# Designing a minibinder for an acidic patch on a bacterial protein

The surface this binder covers is rich in glutamate and aspartate, spread across helices and loops with a few uncharged side chains and arginines among them. It belongs to a bacterial protein known as a conserved domain protein. Every structure and outcome here is a computational prediction, with no laboratory measurement behind it.

Target sequence: MLLKDNQELQLIKNSIIEGMLDYIVNDDNPAYTKADVEEFDRILEEHLLALSKTENKNSAMKCVKMTVIKLNQLNQKAGEELIETDQREGICEYIIKAGVLLGFNNENEDITEEWREW

Starting binder, 94 residues: SAESALKRILKQLKYARERAKDDPELLKEIEELIELTKKALEDEEKRKEYIEEAIETAEELIEVVEGMEVKNPLFDPKWAVNLKKKLEKAAGKA

Co-folded model of the target and the binder:
């Protein structure tokens, strides 16, 4: 089964997205747009595809770094309002779990911390 | 608006409170932040004063998180620093 088809990863990502879209619909002056959420979705999906092509931890960590930097940039465009406490918990869970499923890291390793600005 | 920012901060603090139930020192700081944020929402005249007190509590929170031995993506120093920054932005709007 391909990493992109993993049900737990998709549930985590979709839960984050649902919360973002709910915020946009219910806030009278939202800090970010549906297009930002679509880019967020694309960044996480591309992470799974890229990570699946790696064969060792060094290459996998380069994928993690790239994804985290893209998320830093997207969050900065959104005035630091896109990724809040619940989003960061979900994003970290998603990235860490993807690496665990491929055998690159353990559940208790925060492989995002070095590059994460959120 | 300051009110909108404080409501979002309060929501994030309540989320964090559920995750902090087993850490009394961390929980103490989060509950103080919740109380101060509620007071800032309820009292427009003292809103900025309550937010400034919350910023001081967030500084204490940063120290508590930095003293933790186990890394936790939810309760790392970056989280606490960003919470303080959000409070500072809210103070500027009040």
């Amino acid at each position: 089964m391909l990493l992109k088809d993993n049900q737990e990863l998709q549930l985590i990502k979709n839960s984050i997205i649902e919360g973002m879209l709910d915020y946009i619909v219910n806030d009278d002056n939202p800090a970010y747009t549906k297009a930002d959420v679509e880019e967020f979705d694309r960044i996480l999906e591309e992470h799974l595809l890229a990570l699946s092509k790696t064969e060792n931890k060094n290459s996998a960590m380069k994928c993690v770094k790239m994804t985290v930097i893209k998320l830093n940039q997207l969050n900065q465009k959104a005035g630091e309002e896109l990724i809040e406490t619940d989003q960061r918990e979900g994003i970290c869970e998603y990235i860490i779990k993807a690496g665990v499923l491929l055998g690159f890291n353990n559940e208790n390793e925060d492989i995002t911390e070095e590059w994460r600005e959120w | 608006s300051a009110e909108s920012a404080l409501k979002r901060i309060l929501k994030q603090l309540k989320y964090a409170r559920e995750r902090a139930k087993d850490d009394p020192e961390l929980l103490k700081e989060i509950e103080e932040l919740i109380e101060l944020t509620k007071k800032a929402l309820e009292d427009e005249e003292k809103r900025k004063e309550y937010i400034e007190e919350a910023i001081e509590t967030a500084e204490e929170l940063i120290e508590v998180v930095e003293g933790m031995e186990v890394k936790n993506p939810l309760f790392d120093p970056k989280w606490a620093v960003n919470l303080k920054k959000k409070l500072e932005k809210a103070a500027g709007k009040a």

The binder meets the target with its first helix, its fourth helix and the loop leading into the fourth. Changes are always made to the binder, each time starting from the best design so far.

Design 1. Glutamine 12 goes to glutamate, leucine 74 to glutamate and lysine 89 to phenylalanine. Gln12 hydrogen-bonds to the target's Glu84 and Thr85, Leu74 rests against its Thr85 and Glu89, and Lys89 only grazes it. Predicted binding is weaker, and the binder cannot be placed reliably. Two new negative charges beside target glutamates are a plausible cause.

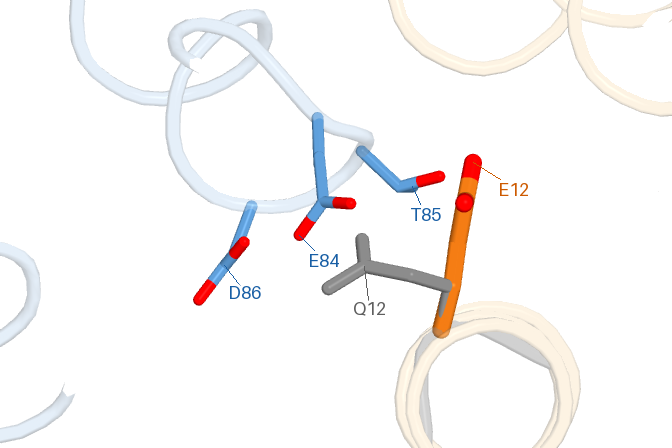
Glutamine 12 to glutamate, overlaid on the earlier pose near Glu84, Thr85 and Asp86, with the old side chain gray, the new one orange and target residues blue. Dashes in these pictures mark polar contacts in a single prediction; a bond that most other predictions lack is treated as absent in the text.

Design 2. The changes are tyrosine 15 to isoleucine, lysine 71 to leucine and leucine 74 to tyrosine. Tyr15 lies across the target's Thr85, Asp86 and Glu89, close to Leu74's contacts, while Lys71 forms a salt bridge with target Glu113. Predicted affinity decreases sharply, leaving no dependable pose. Losing a flat ring, losing a charge pair or crowding the loop could each contribute.

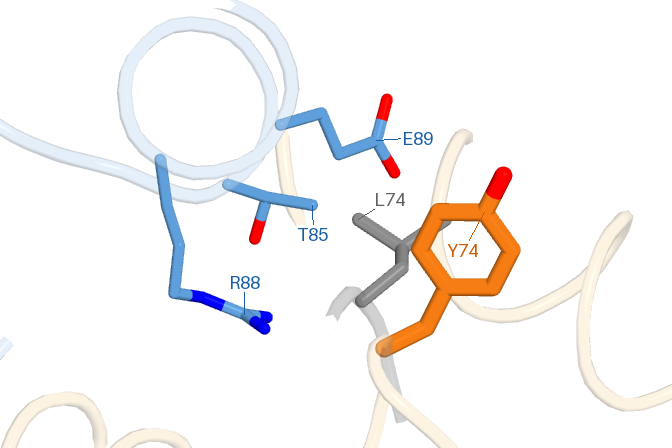
Leucine 74 to tyrosine beside the target's Thr85, Arg88 and Glu89.

Design 3. Arginine 8 becomes histidine, and lysines 71 and 86 both become tyrosine. Arg8 leans on the target's Tyr23 and pairs with its Glu81 and Glu84, while Lys71 pairs with Glu113 and Lys86 with Glu84. Predicted binding is much weaker, and the pose is uncertain. Stripping positive charge probably costs dearly on so acidic a surface.

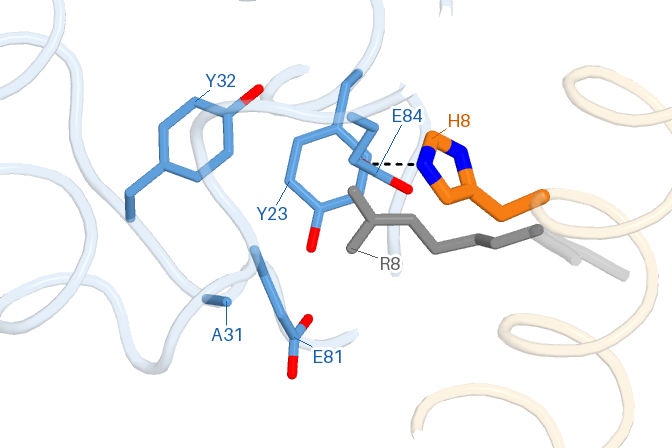
Arginine 8 to histidine near the target's Tyr23, Glu81 and Glu84.

Design 4. This design changes arginine 8 to glutamine and lysine 86 to arginine, both partners of the target's Glu84. Predicted affinity falls steeply, with no trustworthy placement. Position 86 stays positive, so suspicion falls on the shorter, neutral glutamine, although arginine's bulk at 86 could also matter.

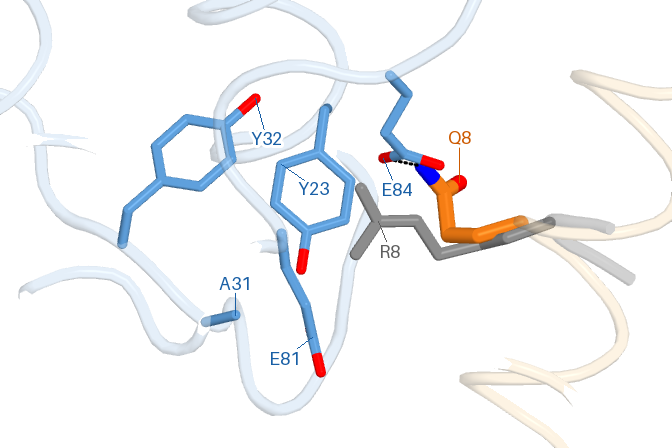
Arginine 8 to glutamine, with the target's Tyr23, Glu81 and Glu84.

Design 5. Arginine 8 goes to isoleucine, arginine 19 to lysine and lysine 71 to alanine. All the original residues form salt bridges, Arg19's being with the target's Glu89. Predicted binding is far weaker, and no clear pose emerges. Lysine preserves the charge at 19, but isoleucine and alanine cannot pair with glutamates, which may explain the loss.

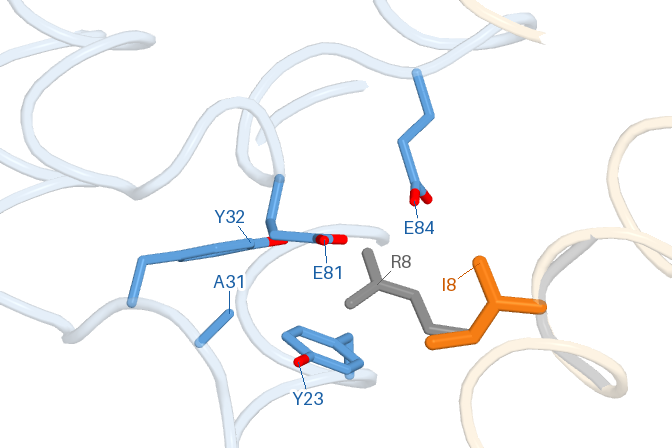
Arginine 8 to isoleucine, overlaid on the earlier pose by the target's Tyr23, Glu81 and Glu84.

Design 6. The changes are tyrosine 15 to phenylalanine, valine 70 to glutamate and proline 73 to valine. Tyr15 hydrogen-bonds to the target's Glu89, Val70 has no lasting contact, and Pro73 sits against target Cys92 and Asp110. Predicted binding is about the same, so the starting design stays. Phe15 loses the hydrogen bond but covers the same residues, Val73 keeps proline's contacts, and the binder's Leu74 slips off Glu89. The tyrosine hydroxyl appears dispensable.

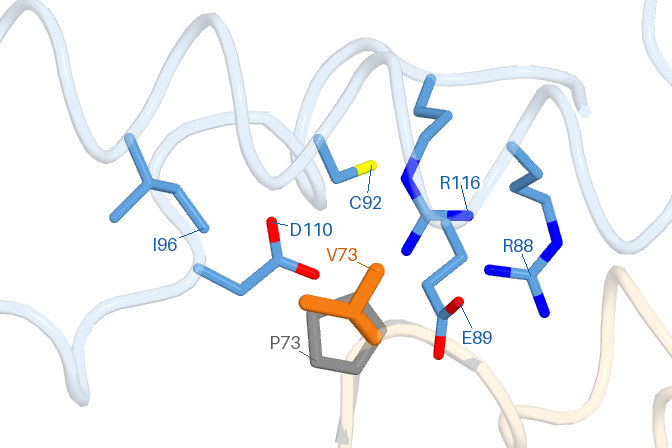
Proline 73 to valine near the target's Arg88, Cys92, Ile96 and Asp110.

Design 7. Arginine 8 becomes leucine, arginine 19 alanine and leucine 74 asparagine. The arginines pair with target glutamates, and Leu74 lies against target Thr85. Predicted affinity decreases greatly, and the binder's position is unresolved. Removing both charges and a hydrophobic contact likely leaves too little to hold it.

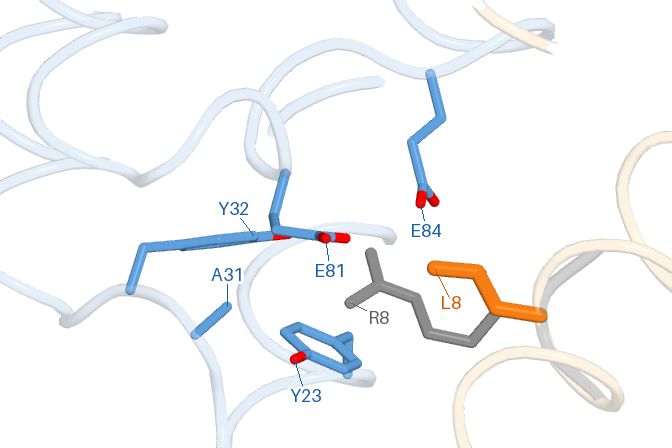
Arginine 8 to leucine, overlaid on the earlier pose near the target's Tyr23, Glu81 and Glu84.

Design 8. Alanine 5 goes to lysine, isoleucine 55 to valine and proline 73 to isoleucine. Only Pro73 has steady contacts, including a backbone hydrogen bond to the target's Arg88. Predicted binding is stronger, making this the best design so far. Lys5 forms a salt bridge with target Glu81, and Ile73 keeps proline's contacts while reaching target Ile96. Val55 stays off the interface. Both the charge pair and the added hydrophobic contact could help, but their effects cannot be separated.

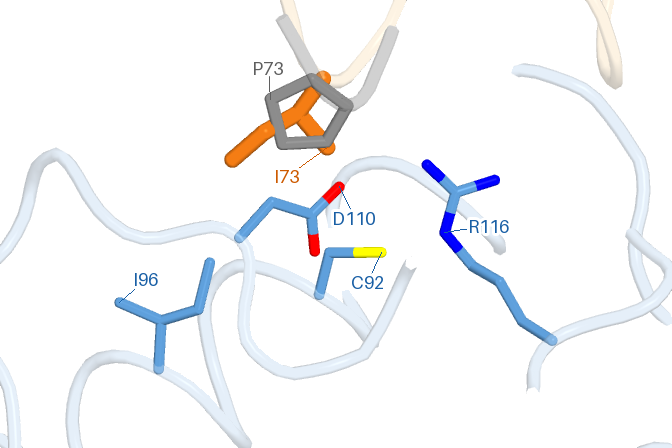
Proline 73 to isoleucine beside the target's Cys92, Ile96 and Asp110.

Design 9. In the third helix, isoleucine 51 becomes leucine and threonine 57 becomes alanine. Neither original residue contacts the target consistently. Predicted affinity increases, and both changes are carried forward. The new residues make no steady contact either, so the interface offers no explanation. Leucine and alanine generally suit helices better than the beta-branched residues they replace, which may steady the fold.

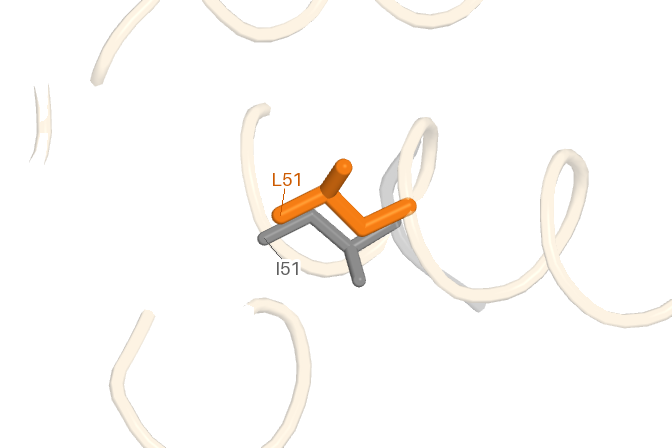
Isoleucine 51 to leucine, with no target residue close enough to draw.

Design 10. Tyrosine 15 goes to phenylalanine and glutamate 88 to glutamine. Tyr15 hydrogen-bonds to the target's Glu89, while Glu88, in the binder's fourth helix, has no regular partner on the target. Predicted binding is essentially unchanged, and design 9 remains the best so far. Phe15 still covers target Thr85, Asp86 and Glu89, again suggesting that the ring matters more than its hydroxyl.

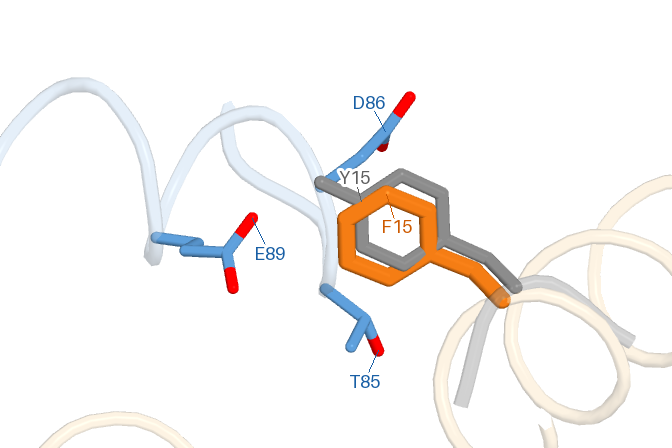
Tyrosine 15 to phenylalanine against the target's Thr85, Asp86 and Glu89.

Design 11. The changes are glutamine 12 to arginine, arginine 19 to valine and leucine 74 to phenylalanine. Gln12 and Leu74 both touch the target's Thr85, and Arg19 pairs with its Glu89. Predicted binding is much weaker, without a credible pose. Larger side chains may crowd Thr85, and valine cannot form the salt bridge. Gaining a positive charge at 12 does not make up for the rest.

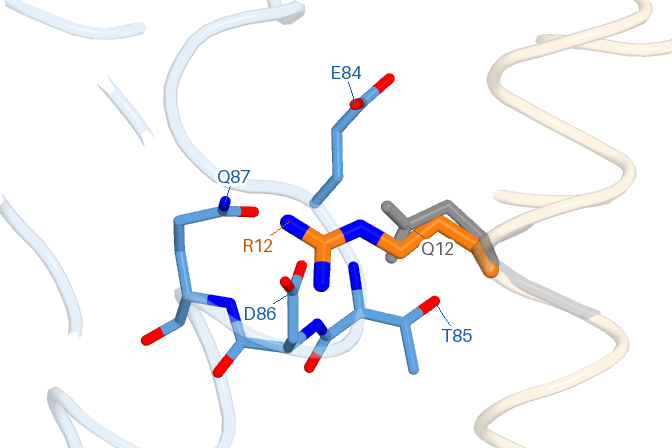
Glutamine 12 to arginine, overlaid on the earlier pose near the target's Glu84, Thr85, Asp86 and Gln87.

Design 12. Tyrosine 15 becomes phenylalanine, glutamate 69 proline and asparagine 72 arginine. Tyr15 covers the target's Thr85, Asp86 and Glu89, while the two loop residues have no steady contact. Predicted affinity increases, and this becomes the best design so far. Phe15 covers the same patch, and Pro69 and Arg72 gain no partners. Since phenylalanine came with little change twice before, the loop is the likelier source: proline may stiffen it, and the more positive net charge may suit the target.

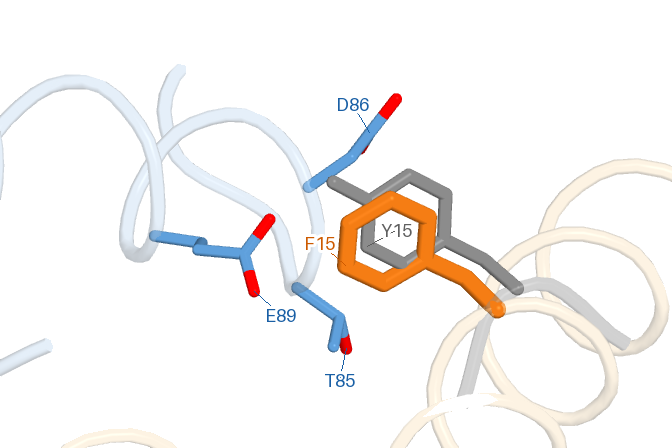
Tyrosine 15 to phenylalanine, with the target's Thr85, Asp86 and Glu89.

Design 13. Alanine 20 goes to serine, tryptophan 79 to glycine and leucine 87 to phenylalanine. Of these, only Trp79 engages the target, hydrogen-bonding to Thr85 and lying against Thr85 and Arg88. Predicted binding is far weaker. Gly79 merely brushes Arg88, and the binder's Ile73 and Asp76 lose their bonds to that arginine. Its Lys78 also leaves target Glu117, though Arg19 and Lys86 settle closer to their glutamates. The tryptophan probably supports this whole region, but the other changes may share the blame.

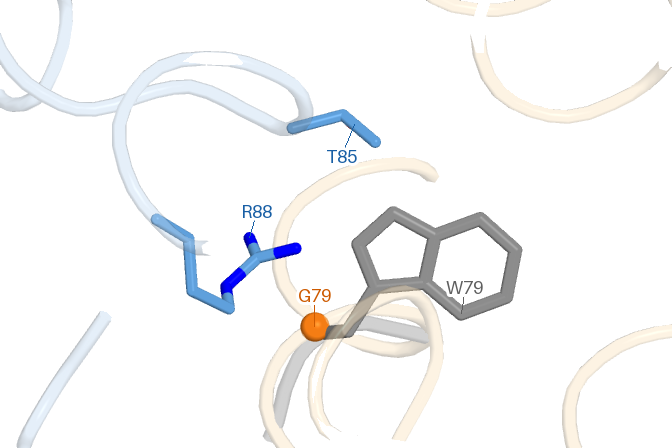
Tryptophan 79 to glycine beside the target's Thr85 and Arg88.

Design 14. Glutamate 63 becomes lysine, phenylalanine 75 methionine and glutamate 88 glutamine. Phe75 skims the target's Arg88, and neither glutamate has a steady contact. Predicted affinity decreases. Met75 skims Arg88 too, so the contacts do not explain it. Phenylalanine may brace the loop from within, and making the binder more positive is no guarantee of a predicted gain.

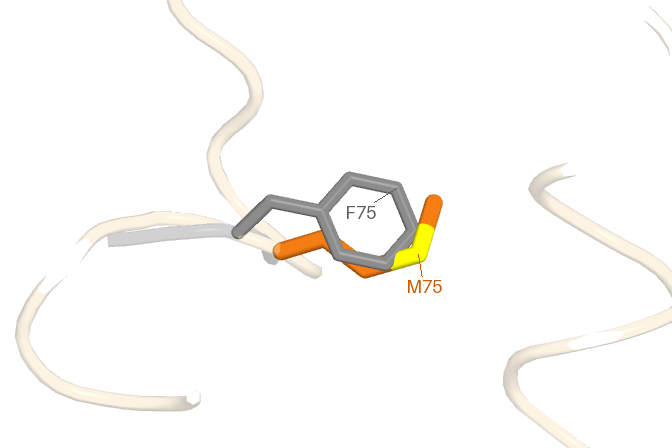
Phenylalanine 75 to methionine, with no target residue near enough to show.

Design 15. The changes are phenylalanine 75 to methionine and leucine 83 to tyrosine. Phe75 touches the target's Arg88 only lightly, and Leu83 makes no lasting contact. Predicted binding is much weaker. The new residues add no contacts, and the binder's Lys86 loses its salt bridge to target Glu84. A bulky tyrosine may shift the fourth helix, compounding any cost of the methionine.

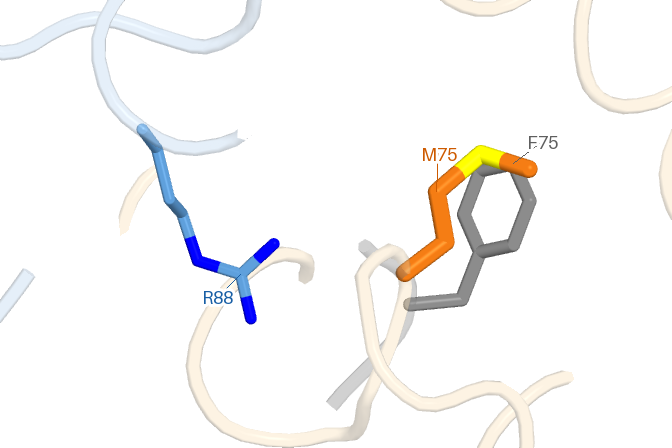
Phenylalanine 75 to methionine near the target's Arg88.

Design 16. Arginine 19 goes to glycine and alanine 20 to serine. Arg19 pairs with the target's Glu89, while Ala20 has no steady contact. Predicted affinity decreases sharply. The salt bridge disappears, as does the hydrogen bond from the binder's Lys86 to the backbone of target Glu80. The lost charge probably matters, and both replacements may also loosen the helix.

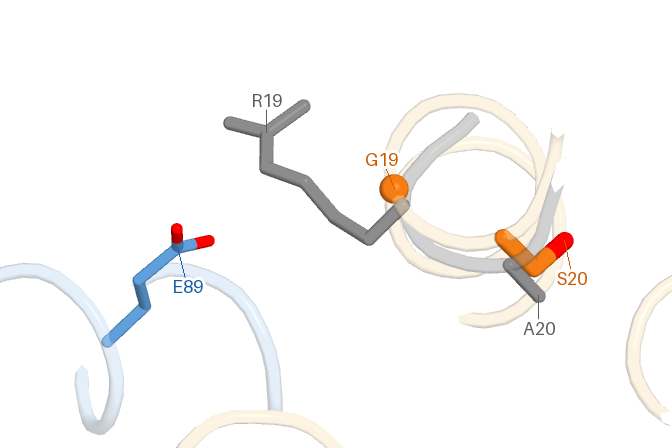
Arginine 19 to glycine and alanine 20 to serine, by the target's Glu89.

Design 12 is the best overall, with a confidently modelled interface and much stronger predicted binding than the start. It carries Lys5, Phe15, Leu51, Val55, Ala57, Pro69, Arg72 and Ile73.

Final sequence: SAESKLKRILKQLKFARERAKDDPELLKEIEELIELTKKALEDEEKRKEYLEEAVEAAEELIEVVEGMPVKRILFDPKWAVNLKKKLEKAAGKA

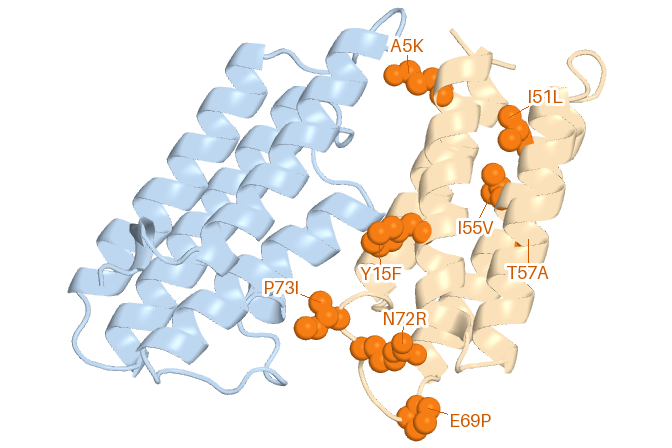
The final complex, with the target pale blue, the binder pale orange and side chains that differ from the start as orange spheres.

The predictions favor long, positive side chains aimed at particular target glutamates: the binder's Lys5 at Glu81, Arg8 and Lys86 at Glu84, and Arg19 at Glu89. Around the target's Thr85, they favor neutral Gln12, an aromatic ring at 15, Leu74 and Trp79. A hydrophobic residue at 73 suits the spot by target Cys92, and the binder's Asp76 pairs with target Arg88 and Arg116.

They disfavor designs that replace Arg8, put acids or larger side chains at 12 and 74, place glycine at 19 or 79, or disturb Phe75 and Leu83. Helix-friendly residues away from the interface also appear helpful. Because every design combines changes, these preferences are inferences rather than isolated effects.